The surface covered by this nanobody is a patch of β-strands and adjoining loops, rich in threonine and dotted with aromatic and charged side chains. It belongs to the target, an allene oxide cyclase barrel-like domain-containing protein from Flavobacteriaceae.

Target sequence: MKTKTTLLVAIIAVLFSCSPEHNESNMDSLVLDREGETSGDPVTLYQTDLMAGQNILMGYVRVDLVNGEIVVTYQSDGDWVIEETHLFIGELNQLPTNNGGNPKIGQFPYIGTHPAGTTTVAYTGQSMLTGQCVYVAAHAVVTNTISGQSETAWGAGVPIGGNSWAMMFEVCN

Starting nanobody: QVQLVESGGGLVQAGGSLRLSCAASGFTFSPAQMYWYRQAPGKEREWVAAIVLVFGITEYADSVKGRFTISRDNAKNTVYLQMNSLKPEDTAVYYCYVEQAGEYWGQGTQVTVSA

The two are predicted to dock like this:
């Protein structure tokens, strides 16, 4: 399990690790817990900063694999709430953009408007086989509860292009 | 097809309890997050509670904190709303909601709290 380049920070050669996981989704009793992690336990594939207004770290975007499906979670830390989200998960050539290369967030497949005070938002995406990779473009509209300031936020990664600061990142299973 | 089916509503006296259920089926991708909303007569629909299913993370509207508890059974894609210390102002139709590549609402279940 290798973190990707953007995770230079986590590069620790740690080659290993180890330990199990499980999600009871497959059956209550059963699974015994045997371990093997009964399927269903989340496995984190990637995590990156959630940046408001280009420069403000306000939380993170985390990508987990749960029962073979990718789950993308926005999490605010601190004084920010999440009002809207627009999320793309897929191959790069499927990312909606206009002729200038700017993302068309209104055409992203996962769009939500969230209750006042929301700090966590999650979506399930497609199944991912071992070795598969996808791009994630995670947009949000966020508000600071102390100042009342609203900002656009993105999960940090590489530029999508065009004239905006929109970002995307690649996640591999 | 996607379906959200609520159940468990009814008439109850103030101070009483009810437990609502919402079963989700037919989704191409398993829902990651489920919500309860409610709508009283003449009012706008308002959010009540939310849960992130895989992680069990919950959030509540201020008006119900401490009285309502949302929970889940992931094996059945079902969420519950345990409503305690009910008040007449909790009277409403309660709706289950999922946003997962689209917005999906259940048909609602009526909760009536008499004085």
């Amino acid at each position: 399990m290798k973190t990707k380049t953007t995770l230079l920070v986590a590069i620790i050669a740690v080659l290993f690790s180890c330990s199990p996981e499980h999600n009871e989704s497959n059956m209550d009793s059963l699974v015994l817990d045997r371990e093997g992690e009964t399927s269903g336990d989340p496995v984190t594939l990637y995590q990156t900063d959630l940046m408001a207004g280009q420069n403000i770290l306000m939380g993170y975007v985390r990508v987990d694999l749960v029962n073979g499906e990718i789950v993308v979670t926005y999490q605010s830390d601190g004084d920010w709430v999440i009002e809207e989200t627009h999320l793309f998960i897929g191959e790069l050539n499927q990312l909606p953009t206009n002729n200038g290369g700017n993302p068309k967030i209104g055409q992203f497949p996962y769009i939500g408007t969230h209750p006042a005070g929301t700090t966590t938002v999650a979506y399930t995406g497609q199944s991912m086989l071992t070795g598969q990779c996808v791009y994630v473009a995670a947009h949000a509209v966020v508000t600071n509860t102390i100042s009342g300031q609203s900002e656009t936020a993105w999960g940090a990664g590489v530029p999508i292009g065009g004239n905006s600061w929109a970002m995307m990142f690649e996640v591999c299973n | 097809q996607v379906q959200l089916v609520e159940s468990g509503g009814g008439l109850v006296q103030a101070g009483g309890s009810l437990r609502l259920s919402c079963a989700a089926s037919g989704f191409t991708f398993s829902p990651a997050q489920m919500y309860w909303y409610r709508q009283a007569p003449g009012k706008e629909r308002e959010w009540v509670a939310a849960i992130v299913l895989v992680f069990g993370i919950t959030e509540y509207a201020d008006s119900v904190k401490g009285r309502f508890t949302i929970s889940r059974d992931n094996a059945k894609n079902t969420v519950y709303l345990q409503m305690n210390s009910l008040k007449p102002e909790d009277t409403a139709v309660y709706y289950c909601y999922v946003e997962q590549a689209g917005e999906y609402w259940g048909q609602g279940t009526q909760v009536t709290v008499s004085a």

All structures and outcomes here are computed, and none has been confirmed by experiment. Each trial makes one substitution in the parent sequence, meaning the best binder so far. Residues are numbered sequentially along each chain, not by an antibody scheme.

Problem: How is predicted binding affected by A101R, in the binder's CDR3?

Solution: Positively, and A101R joins the parent sequence. Ala101 rests against target Tyr110, and Arg101 keeps that partner while the binder shifts position. The contacts alone do not explain the gain, though a long, positive side chain may suit an aromatic ring on a generally acidic target.

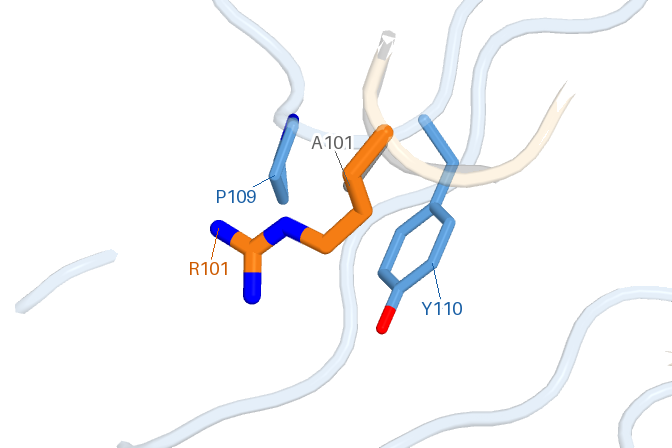
A101R near target Pro109 and Tyr110, with the old side chain in gray, the new one in orange and target residues in blue. Throughout, dashed lines are the polar contacts of just the one model drawn; a bond that most other predictions lack is treated as absent in the text.

Problem: Is the version with P31N, in CDR1, expected to be a better binder than the parent sequence?

Solution: No, it is predicted to be far poorer. Pro31 only grazes target Thr124, whereas Asn31 makes a backbone hydrogen bond there and also bonds to target Glu69. However, the binder moves, its Ser30 loses a backbone bond to Thr124, and its Phe29 and Ala32 lose contact with target Gln126 and Ala122, respectively. Proline's rigidity may hold these neighbors in place.

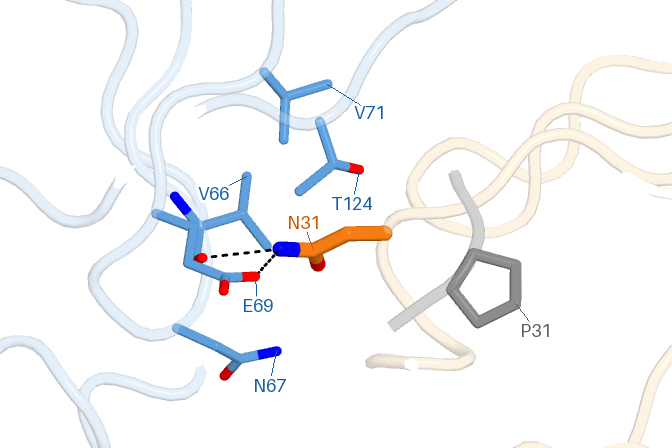
P31N near target Glu69 and Thr124, with the old binder overlaid on the new pose.

Problem: After the CDR1 substitution F29G, does predicted binding go down?

Solution: No, it goes up instead, and F29G is carried forward. Phe29 lies against target Gly125 and Gln126, while Gly29 merely brushes target Glu69. Binder Val52 also loses contact with target Ala122. Lost contacts do not account for an improvement, but the loop may settle more comfortably without the hydrophobic ring.

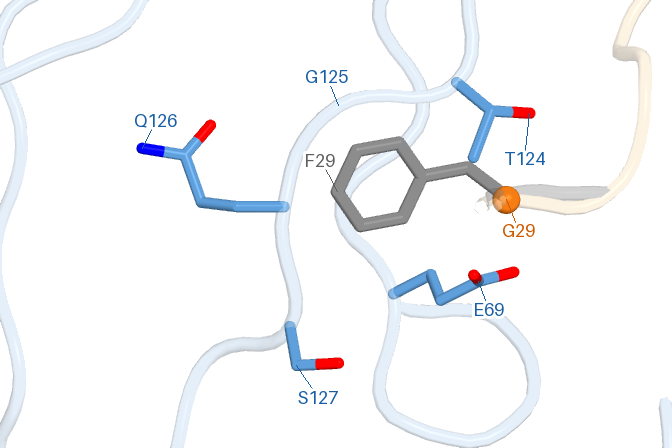
F29G beside target Glu69, Gly125 and Gln126.

Problem: Could Y35G, at the end of CDR1, give the binder a tighter hold on the target?

Solution: No, the modelled hold is much looser. Tyr35 sits against target Pro115, whereas Gly35 has no lasting contact. The binder shifts, and although its Val52 regains target Ala122, that does not compensate. Aromatic rings pair well with proline, so losing this pairing probably causes the drop.

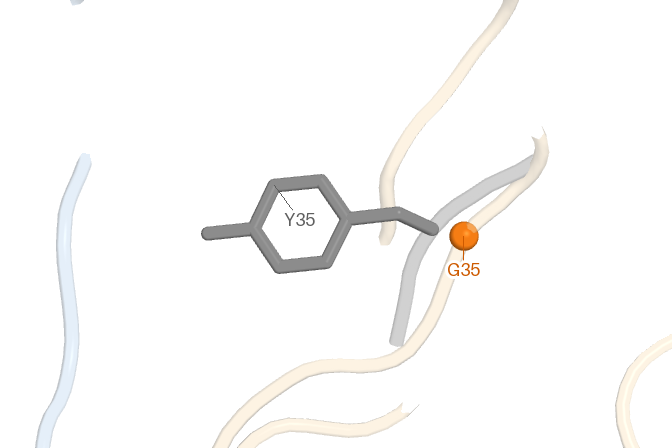
Y35G, with no target residue near enough to be drawn.

Problem: What does A32P, in CDR1, do to predicted binding?

Solution: It harms it greatly. Ala32 nestles against Ala122, Tyr123 and Thr124 on a target strand, and Pro32 loses Thr124. Proline also restricts the backbone and removes its amide hydrogen, which may be hard to accommodate so close to the strand.

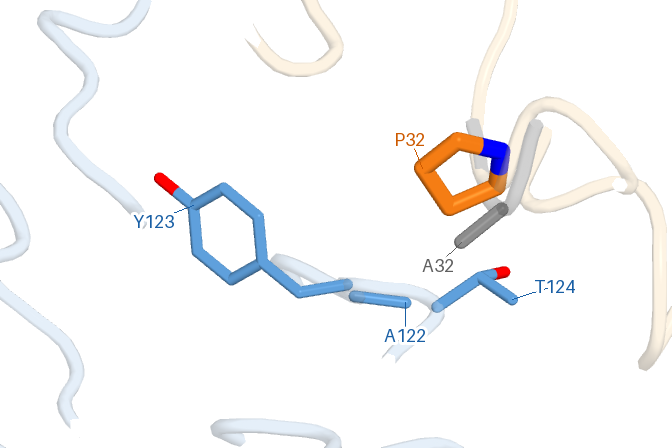
A32P against target Ala122, Tyr123 and Thr124.

Problem: Does A32V make a better binder than the parent sequence?

Solution: No, the prediction is a far poorer one. Val32 keeps alanine's contacts with target Ala122 and Thr124 but loses Tyr123. Binder Ser30 and Gln100 also lose their hydrogen bonds to Thr124, and Arg101 leaves target Tyr110. The branched side chain probably crowds a space that fits a methyl group.

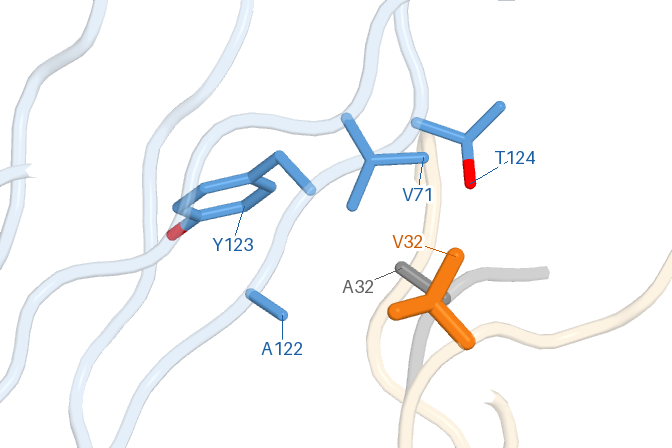
A32V among target Val71, Ala122, Tyr123 and Thr124.

Problem: With F55I in CDR2, does computed binding fall?

Solution: Yes, it falls steeply. Phe55 spreads across target Pro42, Arg62, Asp64 and Thr73, while Ile55 only skims Arg62 and Asp64. Binder Ala32 also loses target Thr124. Isoleucine is hydrophobic too, but it seems to lack the reach and flat face needed to cover this patch.

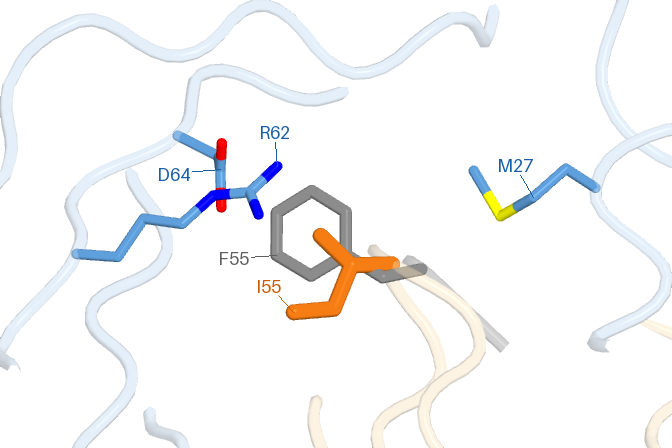
F55I near target Arg62 and Asp64, with the old binder overlaid on the new pose.

Problem: Could R101Y, in CDR3, tighten the binder's hold?

Solution: No, a looser hold is predicted. Tyr101 meets target Tyr110 just as Arg101 does, so no lost partner explains the result. The preference for arginine may reflect its charge, which a second aromatic ring cannot supply.

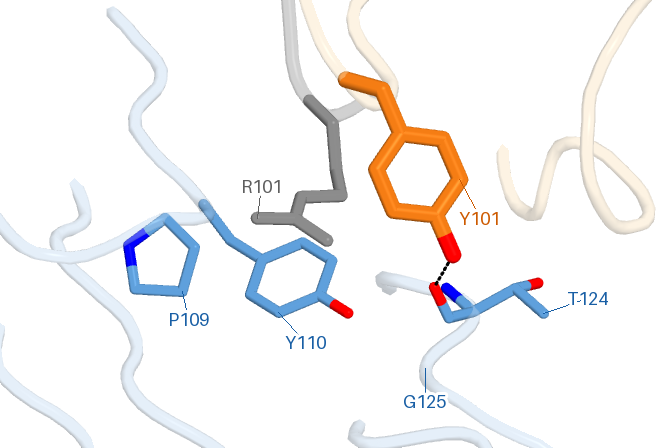
R101Y near target Pro109, Tyr110, Thr124 and Gly125.

Problem: How does F55L, in CDR2, affect modelled binding?

Solution: Very negatively. Leu55 retains phenylalanine's contacts with target Pro42 and Thr73 but gives up Arg62 and Asp64. Leucine and isoleucine each reach only part of the patch, which suggests that the broad aromatic ring is what spans it.

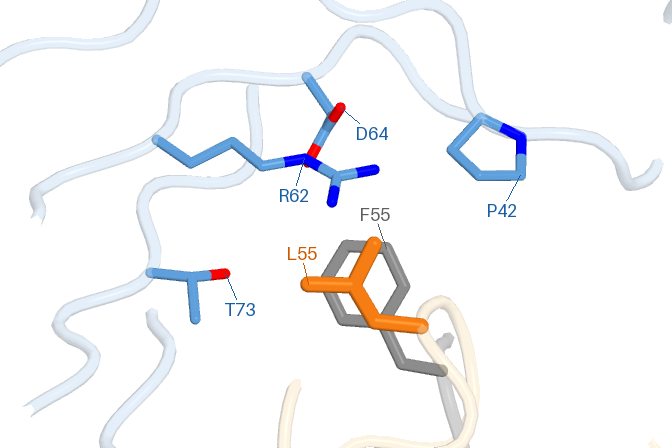
F55L facing target Pro42, Arg62, Asp64 and Thr73.

Problem: Is the R101G version predicted to bind better than the parent sequence?

Solution: No, it comes out poorer. Arg101 leans on target Tyr110, whereas Gly101 makes only faint contact with Pro109 and Tyr110. Arginine now outperforms alanine, tyrosine and glycine at this CDR3 position, consistent with a benefit from combining length and positive charge.

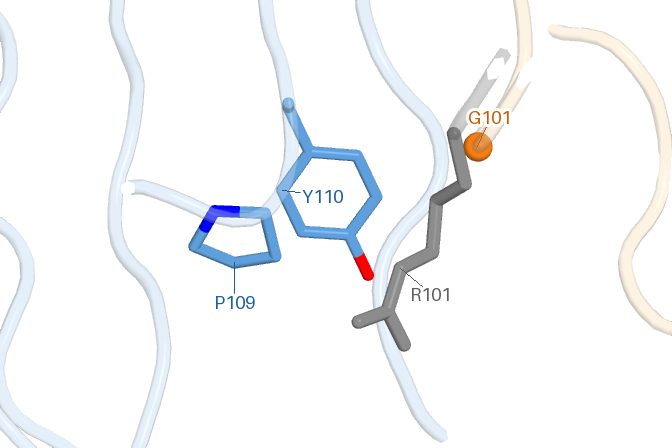
R101G beside target Pro109 and Tyr110.

Problem: After S30Y, in CDR1, is binding expected to decline?

Solution: Yes, predicted binding goes down. Tyr30 keeps the backbone hydrogen bond that Ser30 makes to target Thr124 and adds one to target Glu69, but the binder changes position. The added bond does not explain a decline; making room for the ring may worsen the overall fit.

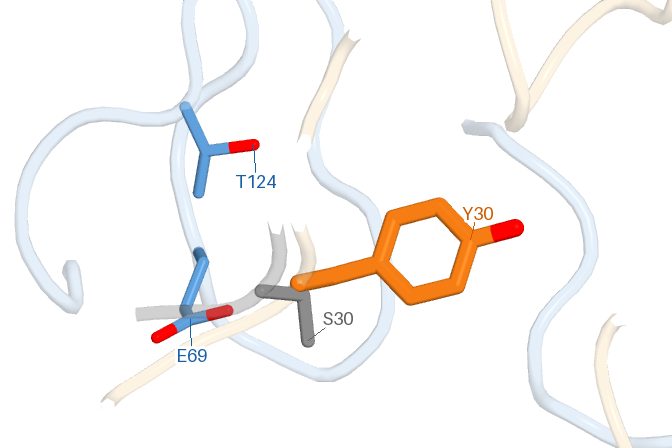
S30Y next to target Glu69 and Thr124.

Problem: Might I57Y, in CDR2, give the binder a firmer grip?

Solution: No, the computed grip is weaker. Both Ile57 and Tyr57 press against target Thr120, so the contacts leave the difference unexplained. A compact aliphatic group may match threonine's methyl better than a long ring with a polar tip does.

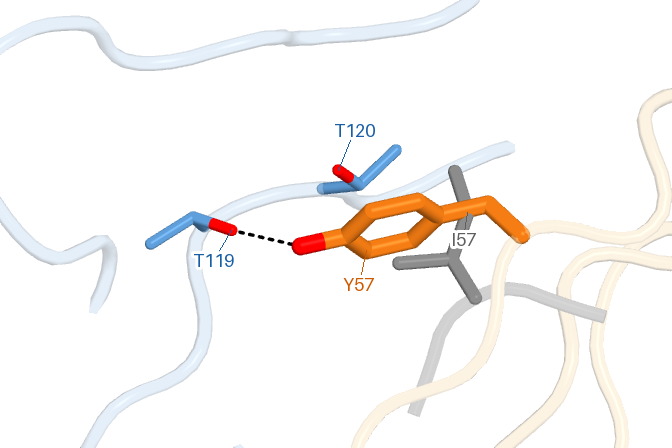
I57Y alongside target Thr119 and Thr120.

Problem: How is predicted binding affected by I57S?

Solution: Negatively. Ser57 scarcely reaches target Thr120, on which Ile57 rests. The binder shifts and its Glu99 gains a hydrogen bond to target Tyr123, without making up the loss. Taken with the tyrosine result, this suggests that position 57 prefers a medium-sized nonpolar side chain.

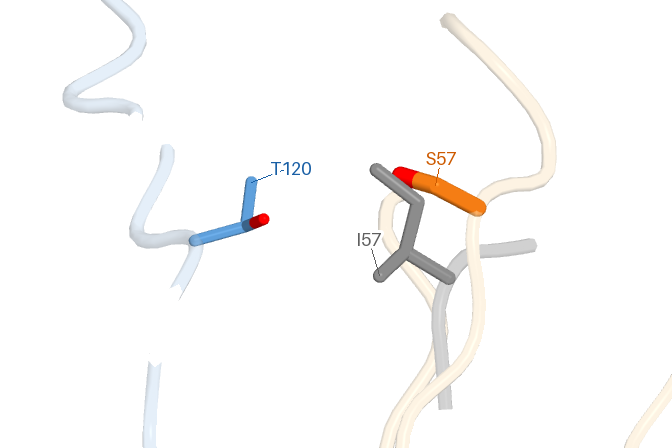
I57S beside target Thr120.

Problem: Is the binder with G29R, in CDR1, better than the parent sequence?

Solution: No, they are predicted to be on par, and Gly29 stays. Where glycine just brushes target Glu69, Arg29 lies along target Gly125 and Gln126 and hydrogen bonds to the Gly125 backbone. These contacts bring no clear benefit. Since a large residue is tolerated here, size alone is unlikely to be phenylalanine's drawback.

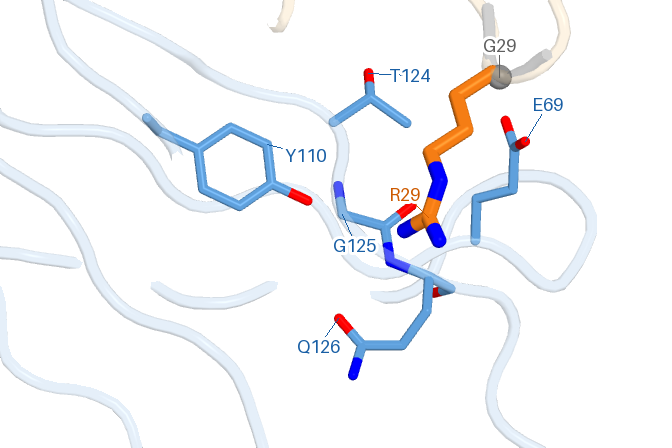
G29R near target Glu69, Gly125 and Gln126.

Problem: Following E99Q, in CDR3, does modelled binding drop?

Solution: No, it rises, and E99Q is kept. Glu99 makes only glancing contact with target Ile111 through His114 and with Tyr123. Gln99 settles against Gly112 and hydrogen bonds to the Thr113 backbone and to His114. Glutamine is similar in size but neutral and able to donate hydrogen bonds, which probably suits this stretch of an acidic target.

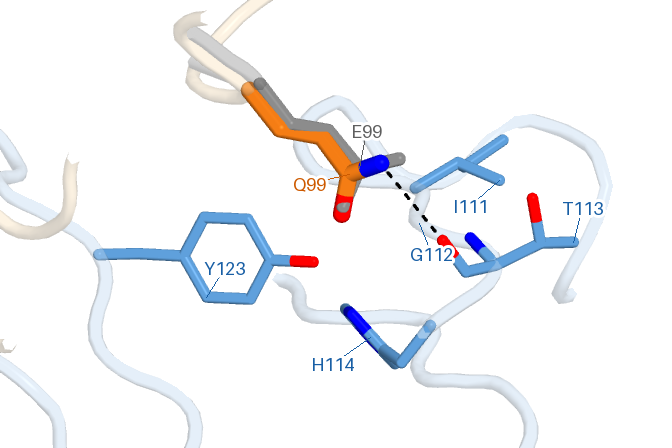
E99Q among target Gly112, Thr113, His114 and Tyr123.

The best design overall carries F29G, E99Q and A101R. It is predicted to bind far better than the starting nanobody, and its interface is modelled with confidence.

Final sequence: QVQLVESGGGLVQAGGSLRLSCAASGFTGSPAQMYWYRQAPGKEREWVAAIVLVFGITEYADSVKGRFTISRDNAKNTVYLQMNSLKPEDTAVYYCYVQQRGEYWGQGTQVTVSA

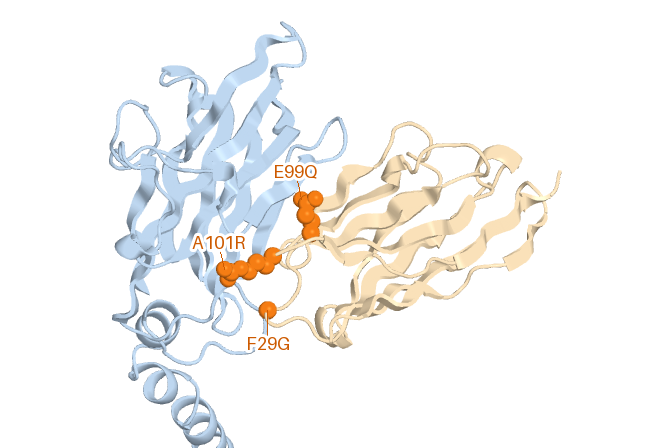
The whole final complex, with the target in pale blue, the binder in pale orange and the side chains that differ from the start as orange spheres.

For this target, the predictions favor aromatic side chains at two binder positions: Tyr35 against target Pro115, and Phe55 across target Pro42, Arg62 and Thr73. Along the target strand from Thr120 to Thr124, they favor a close fit, with small Ser30 and Ala32, rigid Pro31 and aliphatic Ile57. In CDR3, they prefer a neutral amide at position 99, bonding to target Thr113 and His114, and arginine at 101, beside target Pro109 and Tyr110. Position 29 does about as well with arginine as with glycine.

The modelled interface also includes hydrogen bonds from binder Gln33, Glu59 and Gln100 to the target backbone, and nonpolar contacts from binder Trp47, Val52 and Val54, although no trial tests these positions.

The predictions argue most strongly against removing the rings at 35 and 55, enlarging Ala32 or exchanging Pro31 for asparagine. They also disfavor phenylalanine at 29, glutamate at 99, tyrosine at 30, 57 or 101, and very small residues at 57 or 101. An added hydrogen bond is not enough to improve predicted binding, so each substitution is best judged by the fit of the whole interface.